Scientist: How does an antibody grip a surface where lysines and glutamates lie among exposed aromatic rings? That is the problem posed by this site on the type II toxin-antitoxin system HicA family toxin from Methanococcus maripaludis.

The target is: MGNSYKIRKVKSSMKKKGFEEENGGNHLKYYFQDENGNRTSVFTVMSHSWLELKDPYISKISKELNFDDKNQFEKYIECTFSKIDYINVLKKKGILTKE

The starting antibody Fv is: VH: EVQLVESGGGLVQPGGSLRLSCAASGYTFILDFIHWVRQAPGKGLEWIGGIDPLDGRTIFSPKFKGRFTISADTSKNTAYLQMNSLRAEDTAVYYCARYRRGRGFNYWGQGTLVTVSS VL: DIQMTQSPSSLSASVGDRVTITCRASSSVRSIFVHWYQQKPGKAPKLLIYSNNRLQSGVPSRFSGSRSGTDFTLTISSLQPEDFATYYCQQDNLSTDTITFGQGTKVEIK

The two are predicted to dock like this:
């Protein structure tokens, strides 16, 4: 049993922290923008019809976004894991280029 | 260690049906997609379609929609490719592969041969 | 659907050569990313490069990828004996979820 988050909160948190939302027809797509505003291949999708996000979708999205575990993604949603922290995770994993 | 093992290939007559299995292990099955890709003898890779085991949603190449179906059984960590109305041109090695958005197909099975011949 | 035209279809090269293989996408969109695979006879494909230019874990650094517009390139900086294989690009259009493989490039010993 895990937490459940209102989807509006999840979407808002992601957009504030570097994700660009794009309507992909049946889904909303979220692409992480690097520090220069360039689209990266870090992305996930969310259903237009979701009201809440809960497991196992929390775990699936966490893995797609390259978090170390779902708790790290949950902290990202709750704004206790910053955009800078996330960029550092992506750089450490070689997904973004270190400066 | 992630493993994907295909089974169920063999010889089948034209017009026949065959179900292939892709048994997955070494990861949480519902967290990544499983896709089917085939390769005719001496030919290139051809994408058939895939499934999200989390909710059972499928996507297909337009070429295969209608004749082939994909399913998954999460209690067995297994995806299936059901092939109907088989033709000689369906003769190929059939691979299953794990897909994660933004990462491509990072794990593949060794393939199973399907031969459609009278 | 985005078509991927891979070239050349085959090439002959010697150990130590620099090898370049190109896939061209039929249209330009922000969400196209290309992955590169190596396949040896009788074996499953092996992922080399993902998302245009990211090296897969365990793949030697002589493999690299790049993008220029609609052209996506795999480069082997110094060909080794184990690199004689067939190479495939695969487009991953993240907006449409569609998947297309290039036709393949066979790299043969000269």
């Amino acid at each position: 049993m895990g937490n459940s988050y209102k989807i509006r909160k999840v979407k808002s948190s992601m957009k504030k922290k570097g994700f660009e939302e794009e309507n992909g027809g049946n889904h909303l797509k979220y692409y992480f923008q690097d520090e220069n505003g360039n689209r990266t291949s870090v992305f996930t999708v969310m259903s237009h019809s979701w009201l809440e996000l809960k497991d196992p979708y929390i775990s699936k999205i966490s893995k797609e976004l390259n978090f170390d575990d779902k708790n790290q993604f949950e902290k990202y949603i709750e704004c206790t894991f910053s955009k800078i922290d996330y960029i550092n995770v992506l750089k450490k994993k070689g997904i973004l280029t270190k400066e | 260690e992630v493993q994907l093992v295909e089974s169920g290939g063999g010889l089948v007559q034209p017009g026949g049906s065959l179900r292939l299995s892709c048994a997955a292990s070494g990861y949480t099955f519902i967290l990544d997609f499983i896709h089917w890709v085939r390769q005719a003898p001496g030919k290139g890779l051809e994408w058939i379609g895939g499934i999200d085991p989390l909710d059972g949603r499928t996507i297909f190449s337009p070429k295969f929609k209608g004749r082939f179906t994909i399913s998954a059984d999460t209690s067995k960590n297994t995806a299936y490719l059901q092939m109907n109305s088989l033709r000689a041109e369906d003769t190929a090695v059939y691979y299953c592969a794990r897909y994660r958005r933004g990462r491509g197909f990072n794990y593949w099975g060794q393939g199973t041969l399907v031969t459609v011949s009278s | 659907d985005i078509q991927m035209t891979q070239s050349p279809s085959s090439l002959s090269a010697s150990v130590g050569d620099r090898v370049t293989i190109t896939c061209r996408a039929s249209s330009s969109v922000r969400s196209i990313f290309v992955h590169w695979y190596q396949q040896k006879p009788g074996k499953a494909p092996k992922l080399l490069i993902y998302s245009n230019n990211r090296l897969q874990s365990g793949v030697p650094s002589r493999f690299s990828g790049s993008r220029s517009g609609t052209d996506f390139t795999l480069t082997i900086s110094s060909l080794q004996p184990e690199d004689f294989a067939t190479y495939y690009c695969q487009q991953d259009n993240l907006s449409t979820d569609t998947i297309t493989f290039g036709q393949g490039t066979k790299v043969e010993i000269k």

Colleague: Every structure and binding outcome here is a computed prediction, not a measurement. HC and LC mark the antibody's heavy and light chains, and unmarked residues are the target's. Numbering is sequential along each chain.

Scientist: The first candidate pairs HC p.Asp55Leu with LC p.Phe33Ala. The aspartate grazes Tyr57, and the phenylalanine rests against Thr40 and Ser41. What happens?

Colleague: Predicted binding is greatly reduced, with no reliable pose. Losing the ring's packing may matter, but the changes aren't separated.

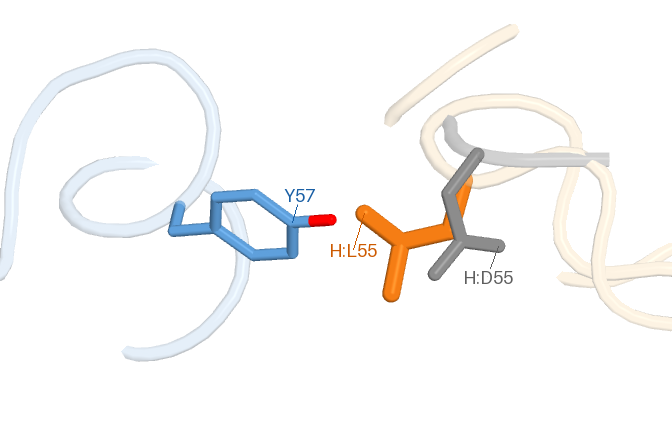
HC p.Asp55Leu is overlaid on the earlier pose near Tyr57, with the old side chain gray, the new orange and target residues blue. Here and below, any dashes link polar atoms that lie close in one sampled model; the text counts only contacts that most of the models share.

Scientist: What about HC p.Asp32Tyr, where the aspartate just brushes Lys60?

Colleague: It scores far below the starting design, and its placement is uncertain. Perhaps the ring lacks room, or Lys60 favors a nearby acid.

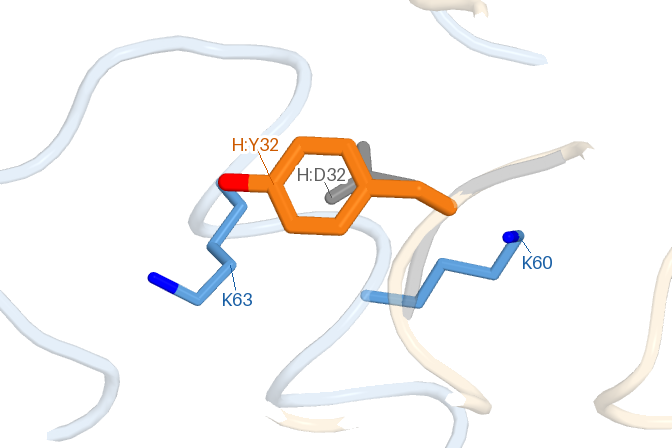
HC p.Asp32Tyr is overlaid on the earlier pose beside Lys60 and Lys63.

Scientist: LC Leu94 touches Tyr31 and Phe43, while its backbone hydrogen-bonds to Lys29 and Tyr31. How does LC p.Leu94Glu fare?

Colleague: It is predicted to bind more weakly, without a dependable pose. Burying a charge against aromatic rings is probably costly.

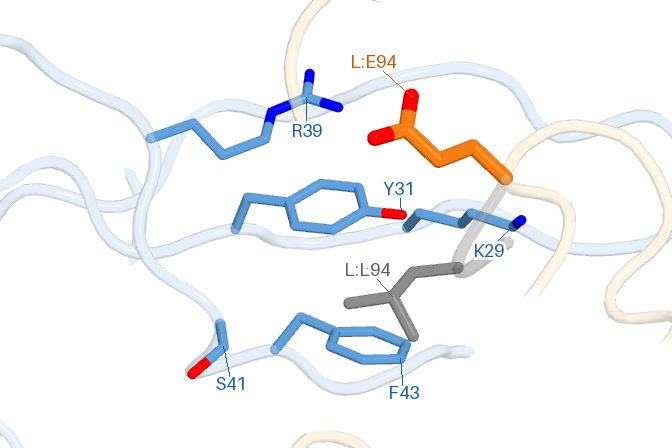
LC p.Leu94Glu appears with Lys29, Tyr31 and Phe43.

Scientist: And LC p.Arg30Trp? That arginine forms a salt bridge with Glu20 but lies against the similarly charged Arg39.

Colleague: The change is predicted to be harmful. No clear arrangement emerges, but this charged patch may prefer a flexible cation to a bulky ring.

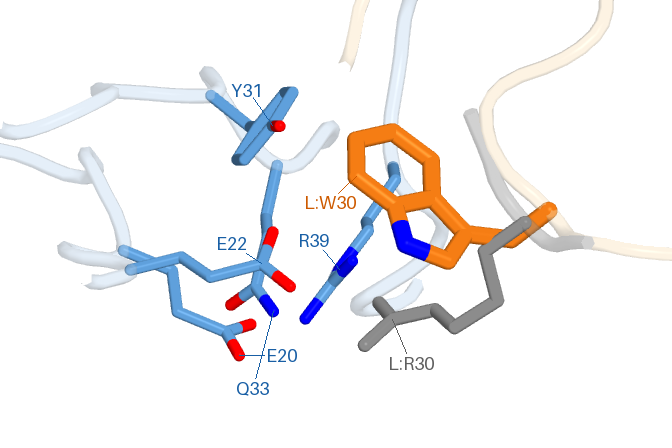
LC p.Arg30Trp is shown with Glu20, Glu22 and Arg39.

Scientist: LC p.Arg54Ile replaces an arginine that touches Ile95 and hydrogen-bonds to its backbone. What follows?

Colleague: Predicted binding is improved, making this the best design so far. Isoleucine keeps the Ile95 contact without the hydrogen bond, suggesting that nonpolar packing suffices there. Elsewhere, HC Arg100 meets Lys63, while LC Leu94 and LC Asp97 lose their bonds to Lys29.

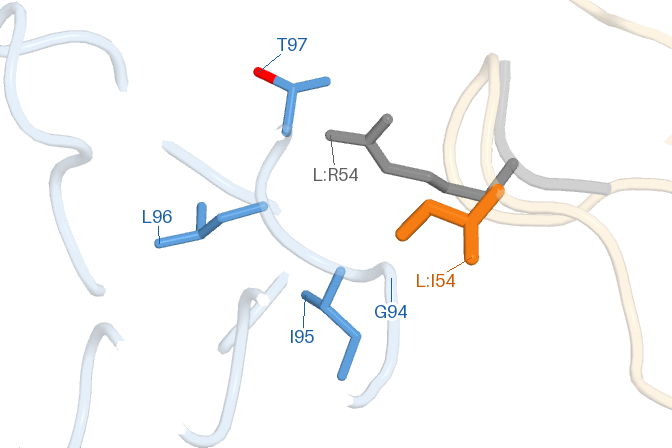
LC p.Arg54Ile appears beside Gly94, Ile95 and Leu96.

Scientist: On that background, take HC p.Asp52Asn with LC p.Ser95Arg. The aspartate pairs with Lys60, and the serine's backbone now bonds to Lys29.

Colleague: Together they are predicted to be very damaging, leaving no trustworthy pose. Removing the salt bridge or adding positive charge near Lys29 could be responsible.

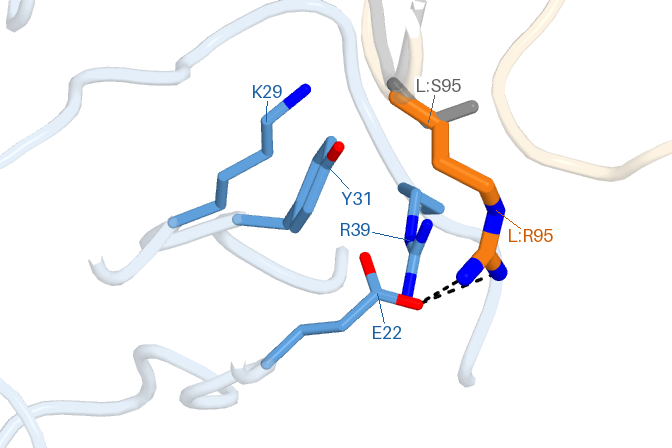
LC p.Ser95Arg is drawn with Glu22, Lys29 and Tyr31.

Scientist: How does HC p.Asp32Tyr do in this newer design, where the aspartate still skims Lys60?

Colleague: Predicted binding is again sharply reduced, with no settled pose. So slight a contact doesn't explain the sensitivity.

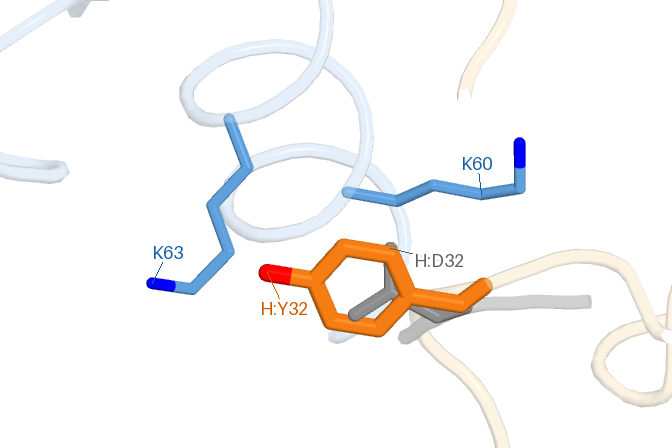
HC p.Asp32Tyr is shown near Lys60 and Lys63.

Scientist: Consider LC p.Val29Ser with LC p.Leu94Ile. The valine has no lasting target contact, and the leucine lies against Tyr31, Ser41 and Phe43.

Colleague: This candidate is predicted to bind much more tightly, and both changes carry forward. The serine stays off the target. The isoleucine contacts Tyr31 and Phe43, and its backbone bonds to Lys29 and Tyr31. Salt bridges form from LC Asp97 to Lys29 and LC Arg30 to Glu22, and HC Arg57 hydrogen-bonds to His27. The light-chain loops may sit better, though neither change earns sole credit.

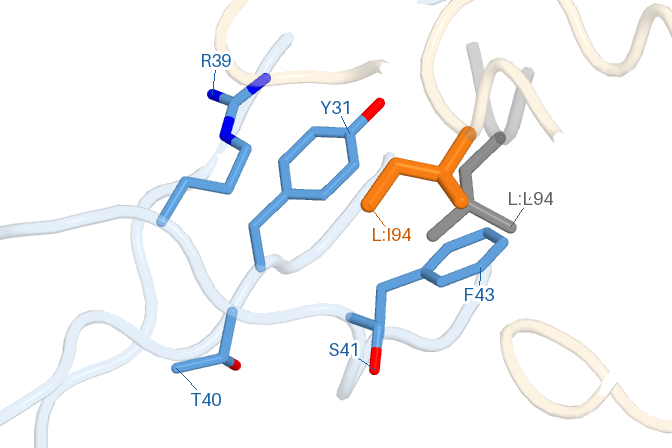
LC p.Leu94Ile appears with Tyr31, Ser41 and Phe43.

Scientist: What if LC p.Ile94Tyr alters that contact with Tyr31 and Phe43, while HC p.Arg103Leu replaces an arginine hydrogen-bonded to Asn66?

Colleague: That scores below the best design so far. The leucine makes no stable contact. The tyrosine still meets both rings but loses the backbone bond to Tyr31, and LC Arg30 releases Glu22. Extra bulk may shift the loop.

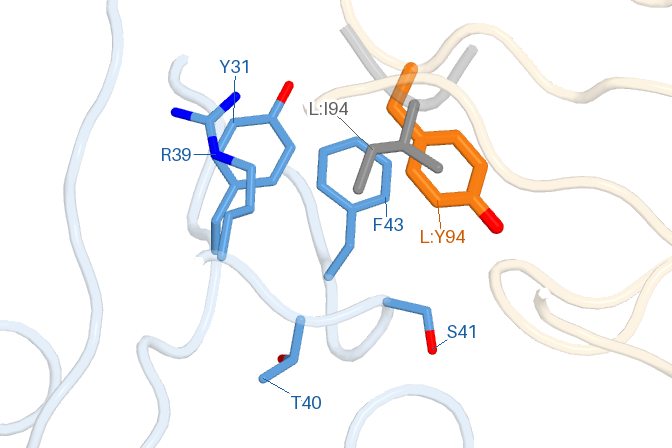
LC p.Ile94Tyr is drawn beside Tyr31 and Phe43.

Scientist: HC p.Asp52Met changes only the salt-bridge partner of Lys60. What is the effect?

Colleague: Predicted binding is reduced. Methionine touches Lys60 but cannot balance its charge, which likely explains the drop. HC Phe33 also loses contact with that lysine.

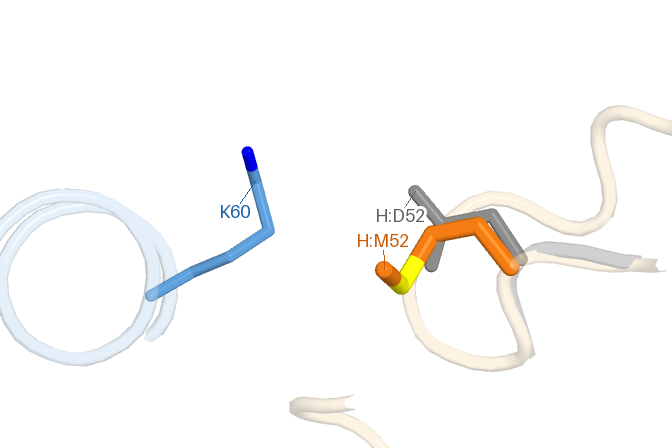
HC p.Asp52Met is shown with Lys60.

Scientist: How about LC p.Ile54Phe at the Ile95 contact, plus LC p.Ile94Gln at Tyr31 and Phe43?

Colleague: The pair is predicted to bind far more weakly. Yet phenylalanine also reaches Gly94 and Leu96, and glutamine adds hydrogen bonds to the backbone of Thr40 and Ser41. The contacts don't explain the result, although burying a polar amide could be expensive.

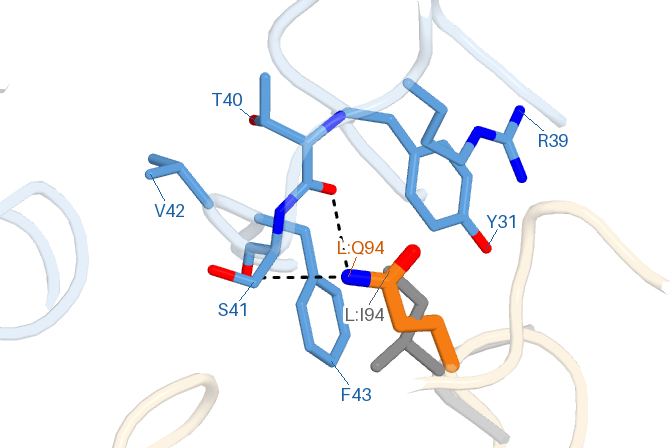
LC p.Ile94Gln appears among Tyr31, Thr40, Ser41 and Phe43.

Scientist: LC p.Phe33Ser and LC p.Ile94Ala shorten the ring on Thr40 and Ser41 and the side chain on Tyr31 and Phe43. What then?

Colleague: They are predicted to be severely damaging, and the antibody has no convincing placement. Too much packing surface probably disappears.

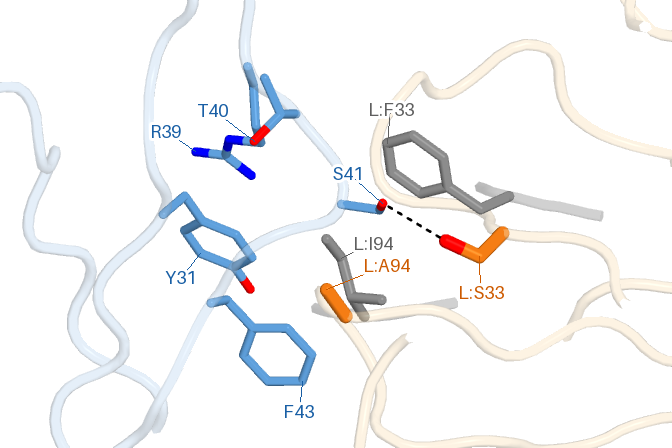
LC p.Phe33Ser and LC p.Ile94Ala are shown with Tyr31, Thr40, Ser41 and Phe43.

Scientist: And LC p.Phe33Met alone, replacing that ring against Thr40 and Ser41?

Colleague: It scores far below the best design so far. Methionine lies against Ser41 and Phe43, and bonds vanish between LC Arg30 and Glu22, LC Ser31 and Arg39, and LC Ile94 and Tyr31. The rigid ring may position its neighbors in a way a flexible chain cannot.

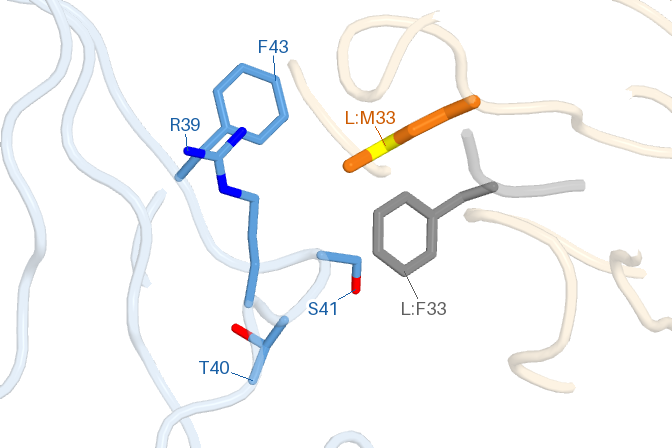
LC p.Phe33Met appears with Thr40, Ser41 and Phe43.

Scientist: Take HC p.Arg103Ile with LC p.Ser95Glu. The arginine bonds to Asn66, and the serine's backbone to Lys29.

Colleague: Predicted binding is essentially unchanged, and neither change is kept. Isoleucine leaves Asn66, and HC Arg57 loses its His27 bond. Glutamate retains the backbone bond despite approaching the negative Glu22. Both original side chains seem dispensable.

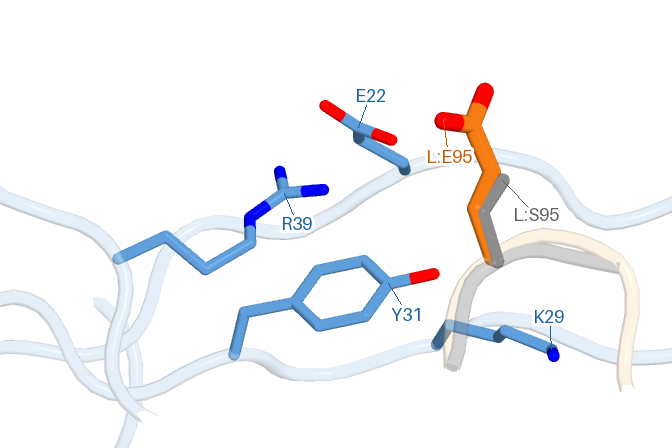
LC p.Ser95Glu is drawn near Glu22 and Lys29.

Scientist: What of HC p.Phe33Asp with LC p.Ile94Leu? The phenylalanine leans on Lys60, the isoleucine on Tyr31 and Phe43.

Colleague: The combination is predicted to be harmful. Aspartate gains a salt bridge to Lys60, but leucine lacks the backbone bond to Tyr31, and HC Arg101 loses Val45 and Glu64. Those losses may outweigh the gain, whichever change causes them.

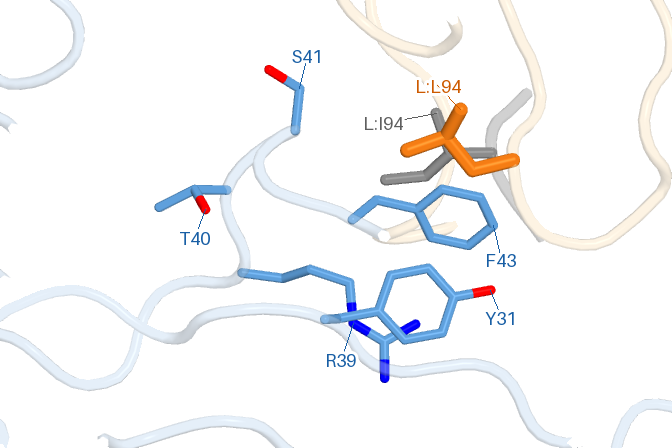
LC p.Ile94Leu is shown with Tyr31, Ser41 and Phe43.

Scientist: Now HC p.Leu31Tyr with HC p.Leu54Ile. The first leucine covers Ser59, Lys60 and Lys63, and the second Pro56, Tyr57 and Lys60.

Colleague: These are predicted to be advantageous, and both join the best design so far. Each keeps those contacts, and the tyrosine's backbone bonds to Lys60. HC Arg100 reaches Glu64 and its charge no longer crowds Lys63, although HC Arg101 nears Lys60 and HC Phe33 leaves it. The pair may fit the target helix more snugly.

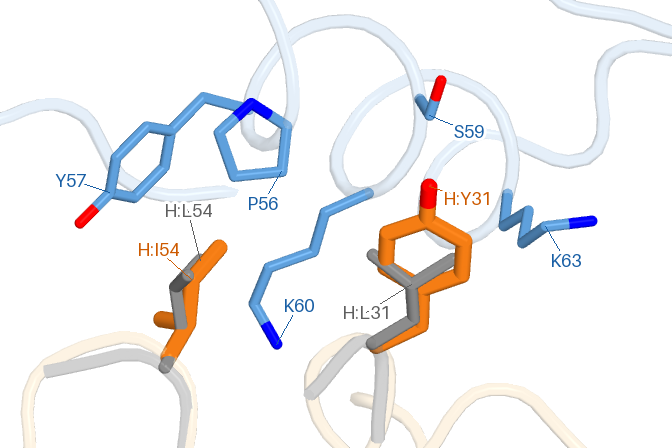
HC p.Leu31Tyr and HC p.Leu54Ile appear with Pro56, Tyr57, Ser59, Lys60 and Lys63.

Scientist: LC Arg30 pairs with Glu20 and Glu22 while touching Arg39. What does LC p.Arg30Lys do?

Colleague: It is predicted to be tolerated, with no real gain, so arginine stays. Lysine remains against Arg39 without the salt bridges, suggesting that they contribute little.

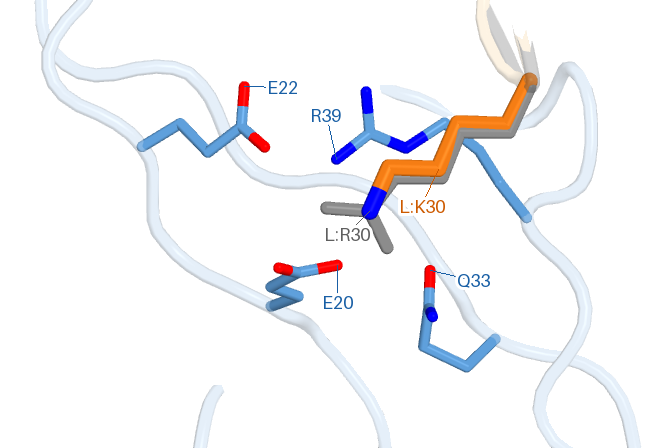
LC p.Arg30Lys is drawn with Glu20, Glu22 and Arg39.

Scientist: And HC p.Asp52Tyr, at the aspartate paired with Lys60?

Colleague: Predicted binding is greatly reduced. Tyrosine touches Lys60 and hydrogen-bonds to Glu64, but HC Tyr31 loses its backbone bond and HC Arg100 its Glu64 contact. Again, packing seems a poor substitute for the charge.

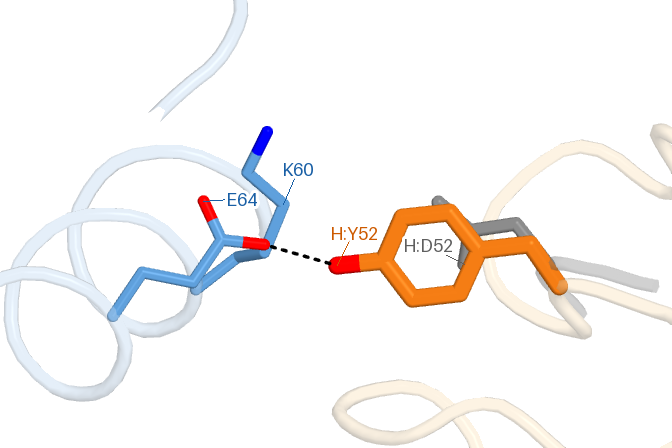
HC p.Asp52Tyr is shown beside Lys60 and Glu64.

Scientist: Which design is best overall?

Colleague: The one combining HC p.Leu31Tyr, HC p.Leu54Ile, LC p.Val29Ser, LC p.Arg54Ile and LC p.Leu94Ile. It is predicted to bind far more tightly than the start, with a confidently modelled interface.

Its sequence is: VH: EVQLVESGGGLVQPGGSLRLSCAASGYTFIYDFIHWVRQAPGKGLEWIGGIDPIDGRTIFSPKFKGRFTISADTSKNTAYLQMNSLRAEDTAVYYCARYRRGRGFNYWGQGTLVTVSS VL: DIQMTQSPSSLSASVGDRVTITCRASSSSRSIFVHWYQQKPGKAPKLLIYSNNILQSGVPSRFSGSRSGTDFTLTISSLQPEDFATYYCQQDNISTDTITFGQGTKVEIK

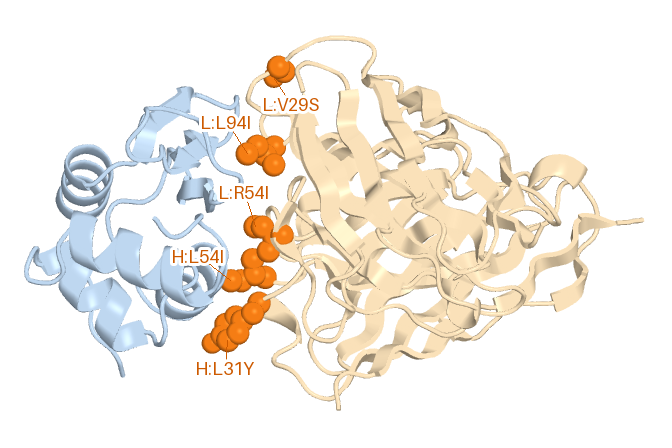
The whole complex shows the target in pale blue, the antibody in pale orange and the changed side chains as orange spheres.

Scientist: So what does this target want from a binder?

Colleague: Along the helix, the predictions favor an acid, HC Asp52, facing Lys60, with HC Tyr31 and HC Ile54 packed around it and HC Arg101 paired with Glu64. They favor a ring, LC Phe33, over Thr40 and Ser41, and branched nonpolar side chains elsewhere: LC Ile54 on Ile95, and LC Ile94, introduced together with LC Ser29, on Tyr31 and Phe43. LC position 30 accepts arginine or lysine, while HC position 103 and LC position 95 allow some variation.

They disfavor neutral replacements for HC Asp52, tyrosine at HC position 32, tryptophan at LC position 30, losing the LC Phe33 ring, and glutamate at LC position 94. Polar, tiny or bulky residues at that position also look unfavorable, though that evidence comes from paired changes.